Student: The site on this target, a thyroglobulin type-1 domain-containing protein from Euteleostomi, features a tryptophan on a helix. The target sequence is: MCPSVTRRAGTGPCSRPRTMCERWQQSLLEHYGGSPRSDQYVPQCDVEGNFTPLQCHGDSGYCWCVDESGREIQGTRSEPGSTPPCKS

The starting nanobody, numbered sequentially rather than by an antibody scheme, is: QVQLVESGGGLVRTGGSLRLSCAASGSDLHPARWKWYRQAPGLQREWIATIILYNPPEYASSVEGRFTGSRENEETVYLYLNNLEPEDTAVYYCEVYVVSDGESYWGQGTQVTVSS

Predicted complex (target, then binder):
Amino acid sequence: MCPSVTRRAGTGPCSRPRTMCERWQQSLLEHYGGSPRSDQYVPQCDVEGNFTPLQCHGDSGYCWCVDESGREIQGTRSEPGSTPPCKS
Amino acid sequence: QVQLVESGGGLVRTGGSLRLSCAASGSDLHPARWKWYRQAPGLQREWIATIILYNPPEYASSVEGRFTGSRENEETVYLYLNNLEPEDTAVYYCEVYVVSDGESYWGQGTQVTVSS
């Protein structure tokens, strides 16, 4: 039937609880009415629900590295059009 | 264990300015969204501004152009109230969304009184 730990976020009967990244993401998607504009930041989560190490503000915005809690790592914020070297 | 405190209210004359602050404290916070509301006596609470980490602030039409929100640091947000009018008299509240636990917290409010 269902595994004891589900691997997908969502509202289905076998879904896992949303992670920290997914809750933040969902709160912003609800605020912006579902589809954020390309100039709006929404946290980027991998398929397991963890923050991706690199976070970017839209297609033309700044990028920065984050820790596992999604906090910006000081000194990693780049100018538009470049990306910082994030671990992994 | 998150504590949120609004401050900076007071009595000012029409046309005056105030700076409100919303300061969150607690262990291991990651605040990411701040909403300002106000409530005048006998009226329903009114949303007036939203400040979102990494995104532009948003304002209700009644205050746009006069009020400006800015993030000072990880735990503190300011709301600058300019060109105040008697109709701005209210208790001002801040609600903060904390990423670490996915919860929102409210402060006690700070009174703003604008005299003619």

What surrounds that tryptophan?

Tutor: It is the target's W24, with M20, R23, S27, L28, H31 and Y32 as helical neighbours. Strands contribute H57 and W64, and loops add Q40, Y41 and R71. Every structure and binding effect here is predicted, not measured. Each trial is compared with the template, the best design so far.

Student: Take I52F, N55R and Y97L together. Stronger binder, weaker binder, or no change?

Tutor: A much weaker binder is predicted, with no reliable pose. In the template, CDR2's I52 rests on target H31, and CDR3's Y97 on target W24 and S27. CDR2's N55 hydrogen-bonds to target Y32, H57 and the Y41 backbone. Arginine may overfill that polar niche, but any of the three could be responsible.

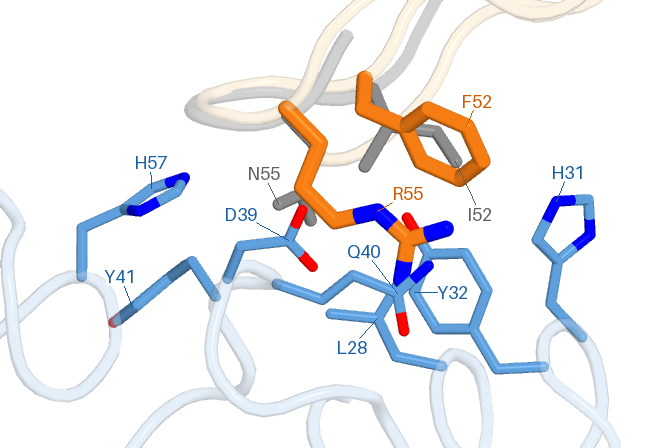
N55R and I52F, overlaid on the template's pose near target H31, Y32, Y41 and H57, with old side chains gray, new ones orange and target residues blue. Each close-up shows one of several predicted models, with close polar atoms joined by dashes; a bond that most other predictions lack is treated as absent in the text.

Student: How does D101L alter the way the binder recognises the target?

Tutor: Predicted recognition is essentially unchanged, so the template stays. Aspartate and leucine alike only graze target R23, suggesting this CDR3 position is peripheral.

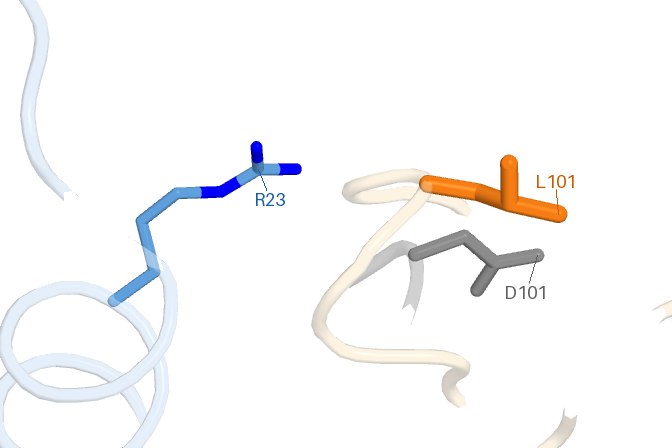
D101L beside target R23.

Student: What do L29D, N55I and D101V do to the strength of the complex?

Tutor: They are predicted to weaken it greatly, and no dependable pose emerges. CDR1's L29 binds target R71 through its backbone, while D101 is marginal. Isoleucine cannot make N55's side-chain hydrogen bonds, a plausible but unisolated cause.

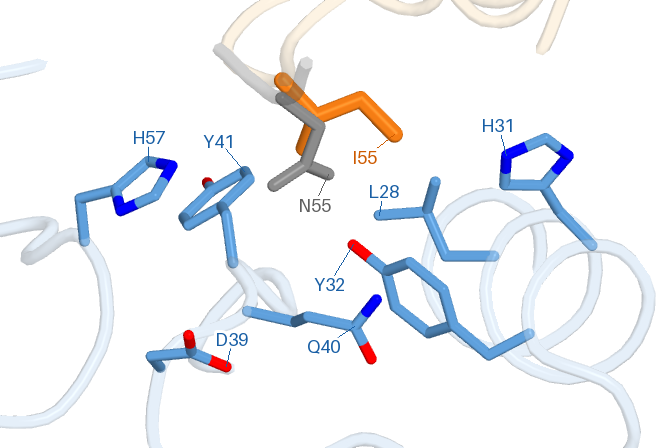
N55I near target Y32, Q40, Y41 and H57.

Student: Is S100F stronger, weaker, or no different?

Tutor: About the same in prediction, and it is not kept. CDR3's serine hardly reaches the target, whereas phenylalanine lies against target M20 and its backbone bonds to R23. However, binder Y54 loses its hydrogen bond to target E72, so gains and losses may cancel.

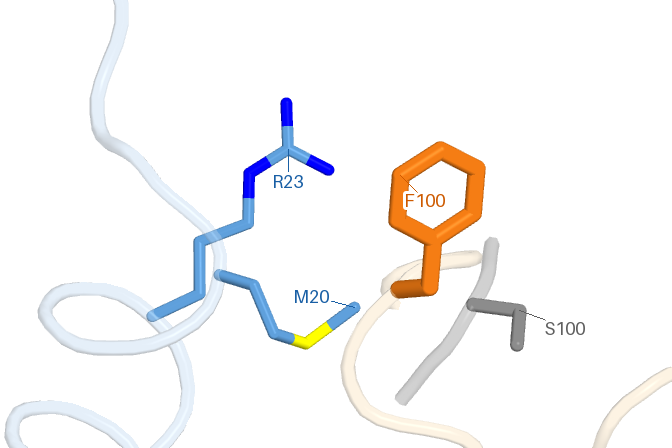
S100F near target M20 and R23, with the old binder overlaid on the new pose.

Student: How do N55Y, E58Q and G102D affect recognition?

Tutor: Predicted recognition worsens sharply, leaving no trustworthy pose. CDR2's E58 normally lies against target H31 and hydrogen-bonds to it, while CDR3's G102 just brushes target R23. Tyrosine may be too large for N55's niche, though the blame cannot be divided.

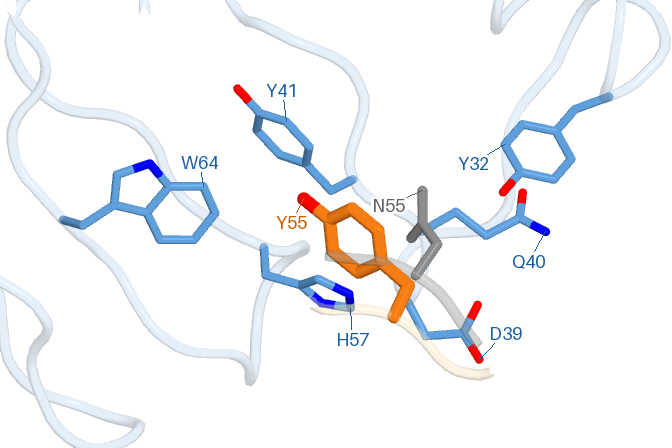
N55Y, overlaid on the template's pose near target Y32, Q40, Y41 and H57.

Student: What happens to the complex with L29Y, R33L and S100W?

Tutor: It is predicted to weaken. Binder Y29 keeps the backbone bond to target R71. In CDR1, L33 settles against target S27, which arginine scarcely reaches, and binder W100 spreads over target M20, S69 and R71. These added contacts do not explain the decline.

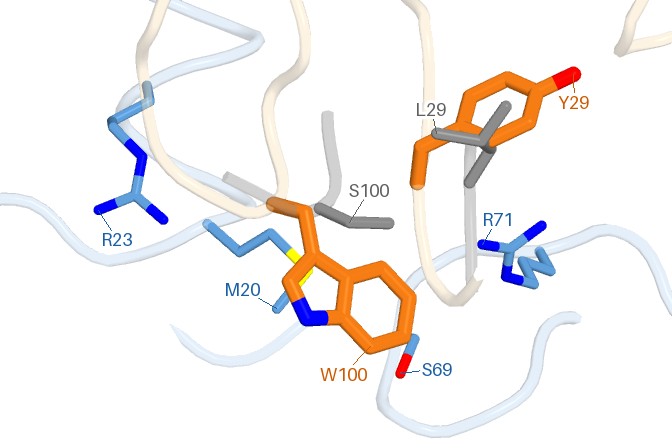
S100W and L29Y near target M20, R23, S69 and R71.

Student: Where would you sort H30G with E58N and G102L?

Tutor: Among the much weaker binders, by prediction, with no credible pose. CDR1's H30 nestles against target W24, G70 and R71, and glycine removes that ring entirely. Binder N58 is also shorter than the glutamate that reaches target H31. Either could matter, as could losing glycine's flexibility at binder position 102.

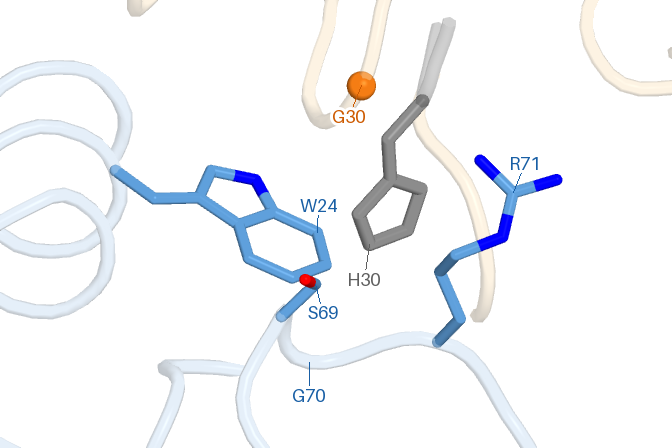
H30G near target W24, S69, G70 and R71.

Student: How does E58D alone alter recognition?

Tutor: Predicted recognition worsens. Aspartate still hydrogen-bonds to target H31 but no longer lies against it. The charge is the same, so glutamate's extra methylene probably provides useful reach.

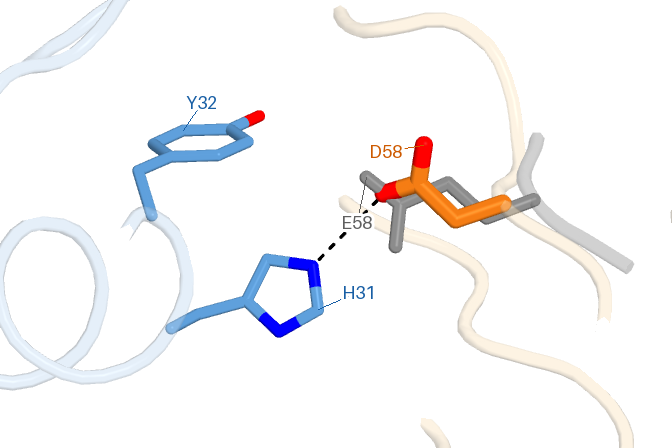
E58D beside target H31 and Y32.

Student: What does T50R do to the strength of the complex?

Tutor: It weakens it in the prediction. CDR2's threonine barely meets target H31. Arginine presses against it, but binder I52 and E58 lose their contacts there, including E58's hydrogen bond. The long, charged chain seems to displace better partners.

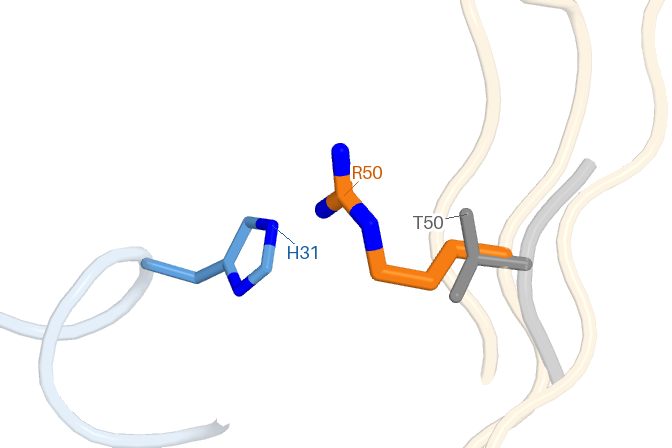
T50R beside target H31.

Student: And H30F: stronger, weaker, or no change?

Tutor: A stronger binder is predicted, and it becomes the template. Phenylalanine gives up histidine's hydrogen bond to the target's S69 backbone but keeps the packing against W24, G70 and R71. Binder P31 also meets target M20 and W24. A nonpolar ring apparently suits this tryptophan-lined spot better.

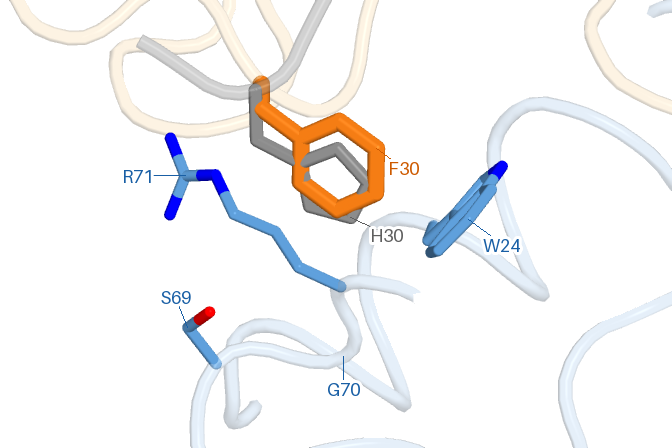
H30F near target W24, S69, G70 and R71.

Student: How does recognition respond to D28R, I52P and Y54R?

Tutor: It is predicted to worsen drastically, with no convincing pose. CDR1's D28 forms a salt bridge with target R71, which arginine would repel. Proline could distort CDR2 where I52 touches target L28 and H31. Binder Y54's ring, which rests on target Y41 and W64, also disappears. Each is a possible cause.

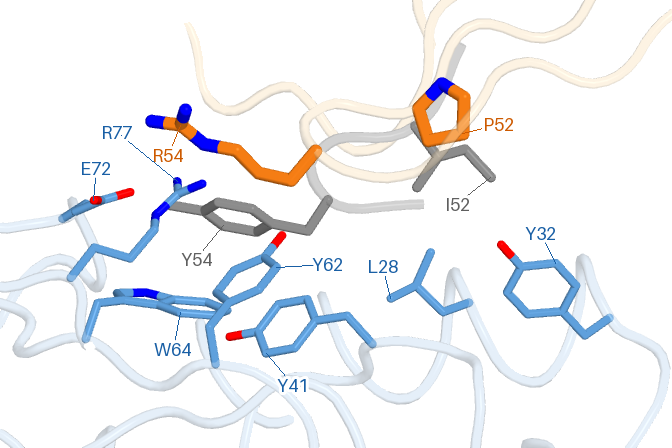
Y54R and I52P, overlaid on the template's pose near target L28, Y41, W64 and E72.

Student: What do T50L, N55D and D101E do to the complex?

Tutor: They are predicted to strengthen it, and all three join the template. Binder L50 lies against target H31, as threonine does in the H30F design, and framework W47 now joins it. Binder D55, about asparagine's size, keeps the bond to the target's Y41 backbone and trades Y32 for H57, which it does not reach in that design. Binder E58 adds a bond to target Q40, while E101 stays peripheral. No single mutation can claim the credit.

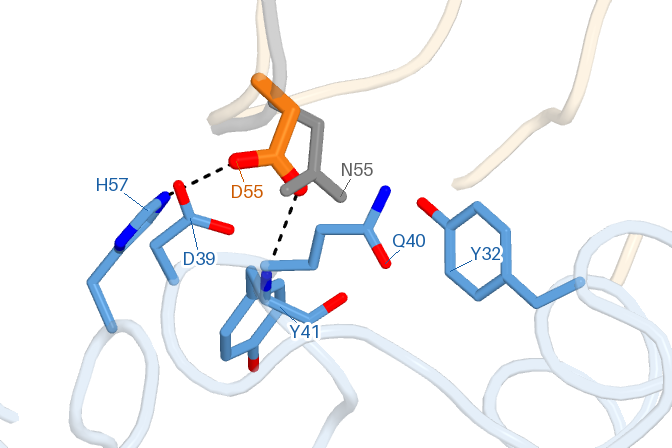
N55D near target Y32, Q40, Y41 and H57.

Student: Which bin takes L29F, P31G and R33L?

Tutor: The predicted stronger binders, so all three are carried forward. Binder position 29 has no lasting target contact before or after. Glycine surrenders proline's packing on target M20 and W24, but binder F30 now reaches M20. Binder L33 exchanges arginine's bond to the target's S27 backbone for packing on S27 and L28. CDR1 may fit the helix better, although R33L also appears in an earlier, weaker combination.

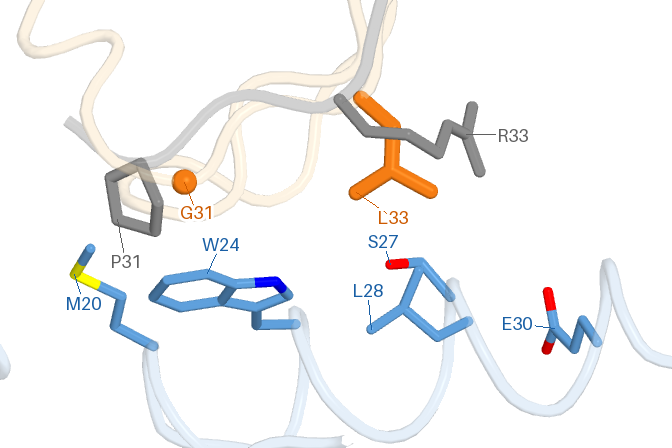
R33L and P31G near target M20, W24, S27 and L28.

Student: How do K35T, D55Y and Y97N change recognition?

Tutor: Predicted recognition becomes far worse. Binder position 35 only skims target H31 either way, and N97 swaps packing on target S27 for a hydrogen bond. Binder Y55 touches target D39, Q40, Y41 and H57 but loses aspartate's hydrogen bonds. Binder D28, Y54 and E58 also lose polar links, so the bulky ring may be unseating the interface, though it is not tested alone.

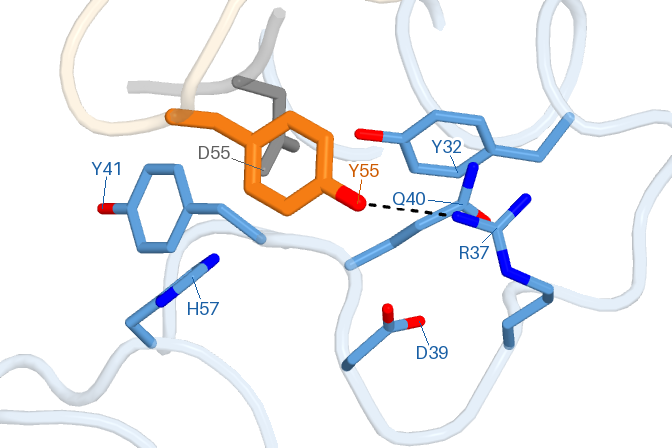
D55Y near target D39, Q40, Y41 and H57.

Student: What do L53F, E58W and S100D do to the complex's strength?

Tutor: They lower it in the prediction. In CDR2, F53 largely loses leucine's contact with target W24, and W58 lies against target H31 and Y32 without glutamate's bonds to H31 and Q40. Binder D100 retains the backbone bond to target R23 and adds contact with M20. The CDR2 losses look the likelier cause.

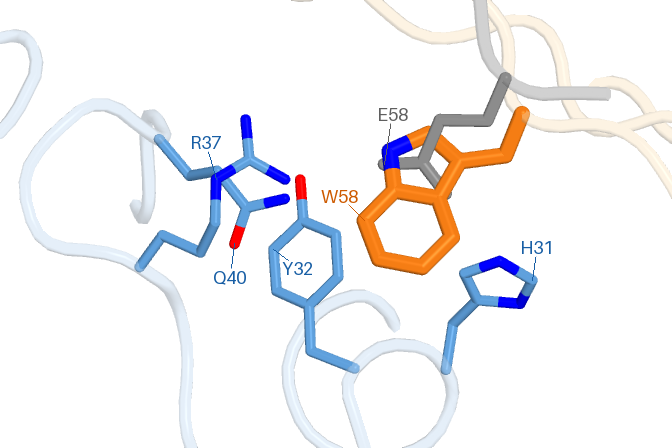
E58W near target H31, Y32 and Q40.

Student: Is Y54S stronger, weaker, or unchanged?

Tutor: Weaker, as predicted from its structure, so it is dropped. Serine still touches target Y41 but loses tyrosine's packing on W64 and backbone bond to H57. Binder L53 also leaves target W24. The ring probably braces this stretch of CDR2.

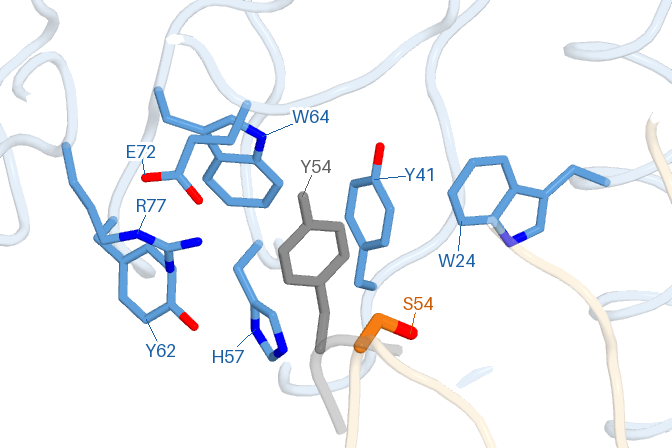
Y54S near target W24, Y41, H57 and W64.

Student: Which design is best overall?

Tutor: The one carrying L29F, H30F, P31G, R33L, T50L, N55D and D101E. It has a confident modelled interface and is predicted to bind far better than the start. Its sequence is: QVQLVESGGGLVRTGGSLRLSCAASGSDFFGALWKWYRQAPGLQREWIALIILYDPPEYASSVEGRFTGSRENEETVYLYLNNLEPEDTAVYYCEVYVVSEGESYWGQGTQVTVSS

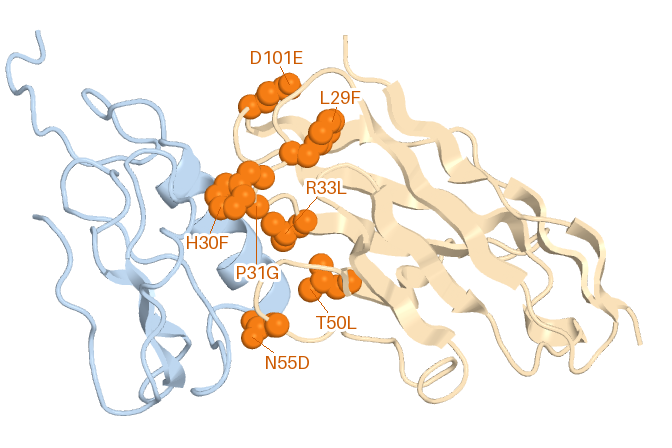
The final complex, with the target pale blue, the binder pale orange and the mutated side chains as orange spheres.

Student: So what does this target want from a binder?

Tutor: The predictions favor nonpolar cover for the target's helix: binder F30, L53 and V99 around W24, L33 and I52 against L28, and W47 and L50 against H31. They favor an aromatic ring at binder position 54, against target Y41 and W64.

Polar partners complete the modelled interface. Binder position 55 suits a compact hydrogen-bonding side chain for target H57 and the Y41 backbone. Position 58 suits glutamate, reaching target H31 and Q40, while binder D28 and E74 pair with target R71.

The clearest things to avoid are arginine at binder position 50 and shortening E58 or Y54. Bulky or nonpolar residues at 55 look risky, though only tested in combinations. S100F and D101L bring no predicted gain, so added bulk or hydrophobicity at the edge of the site is not enough.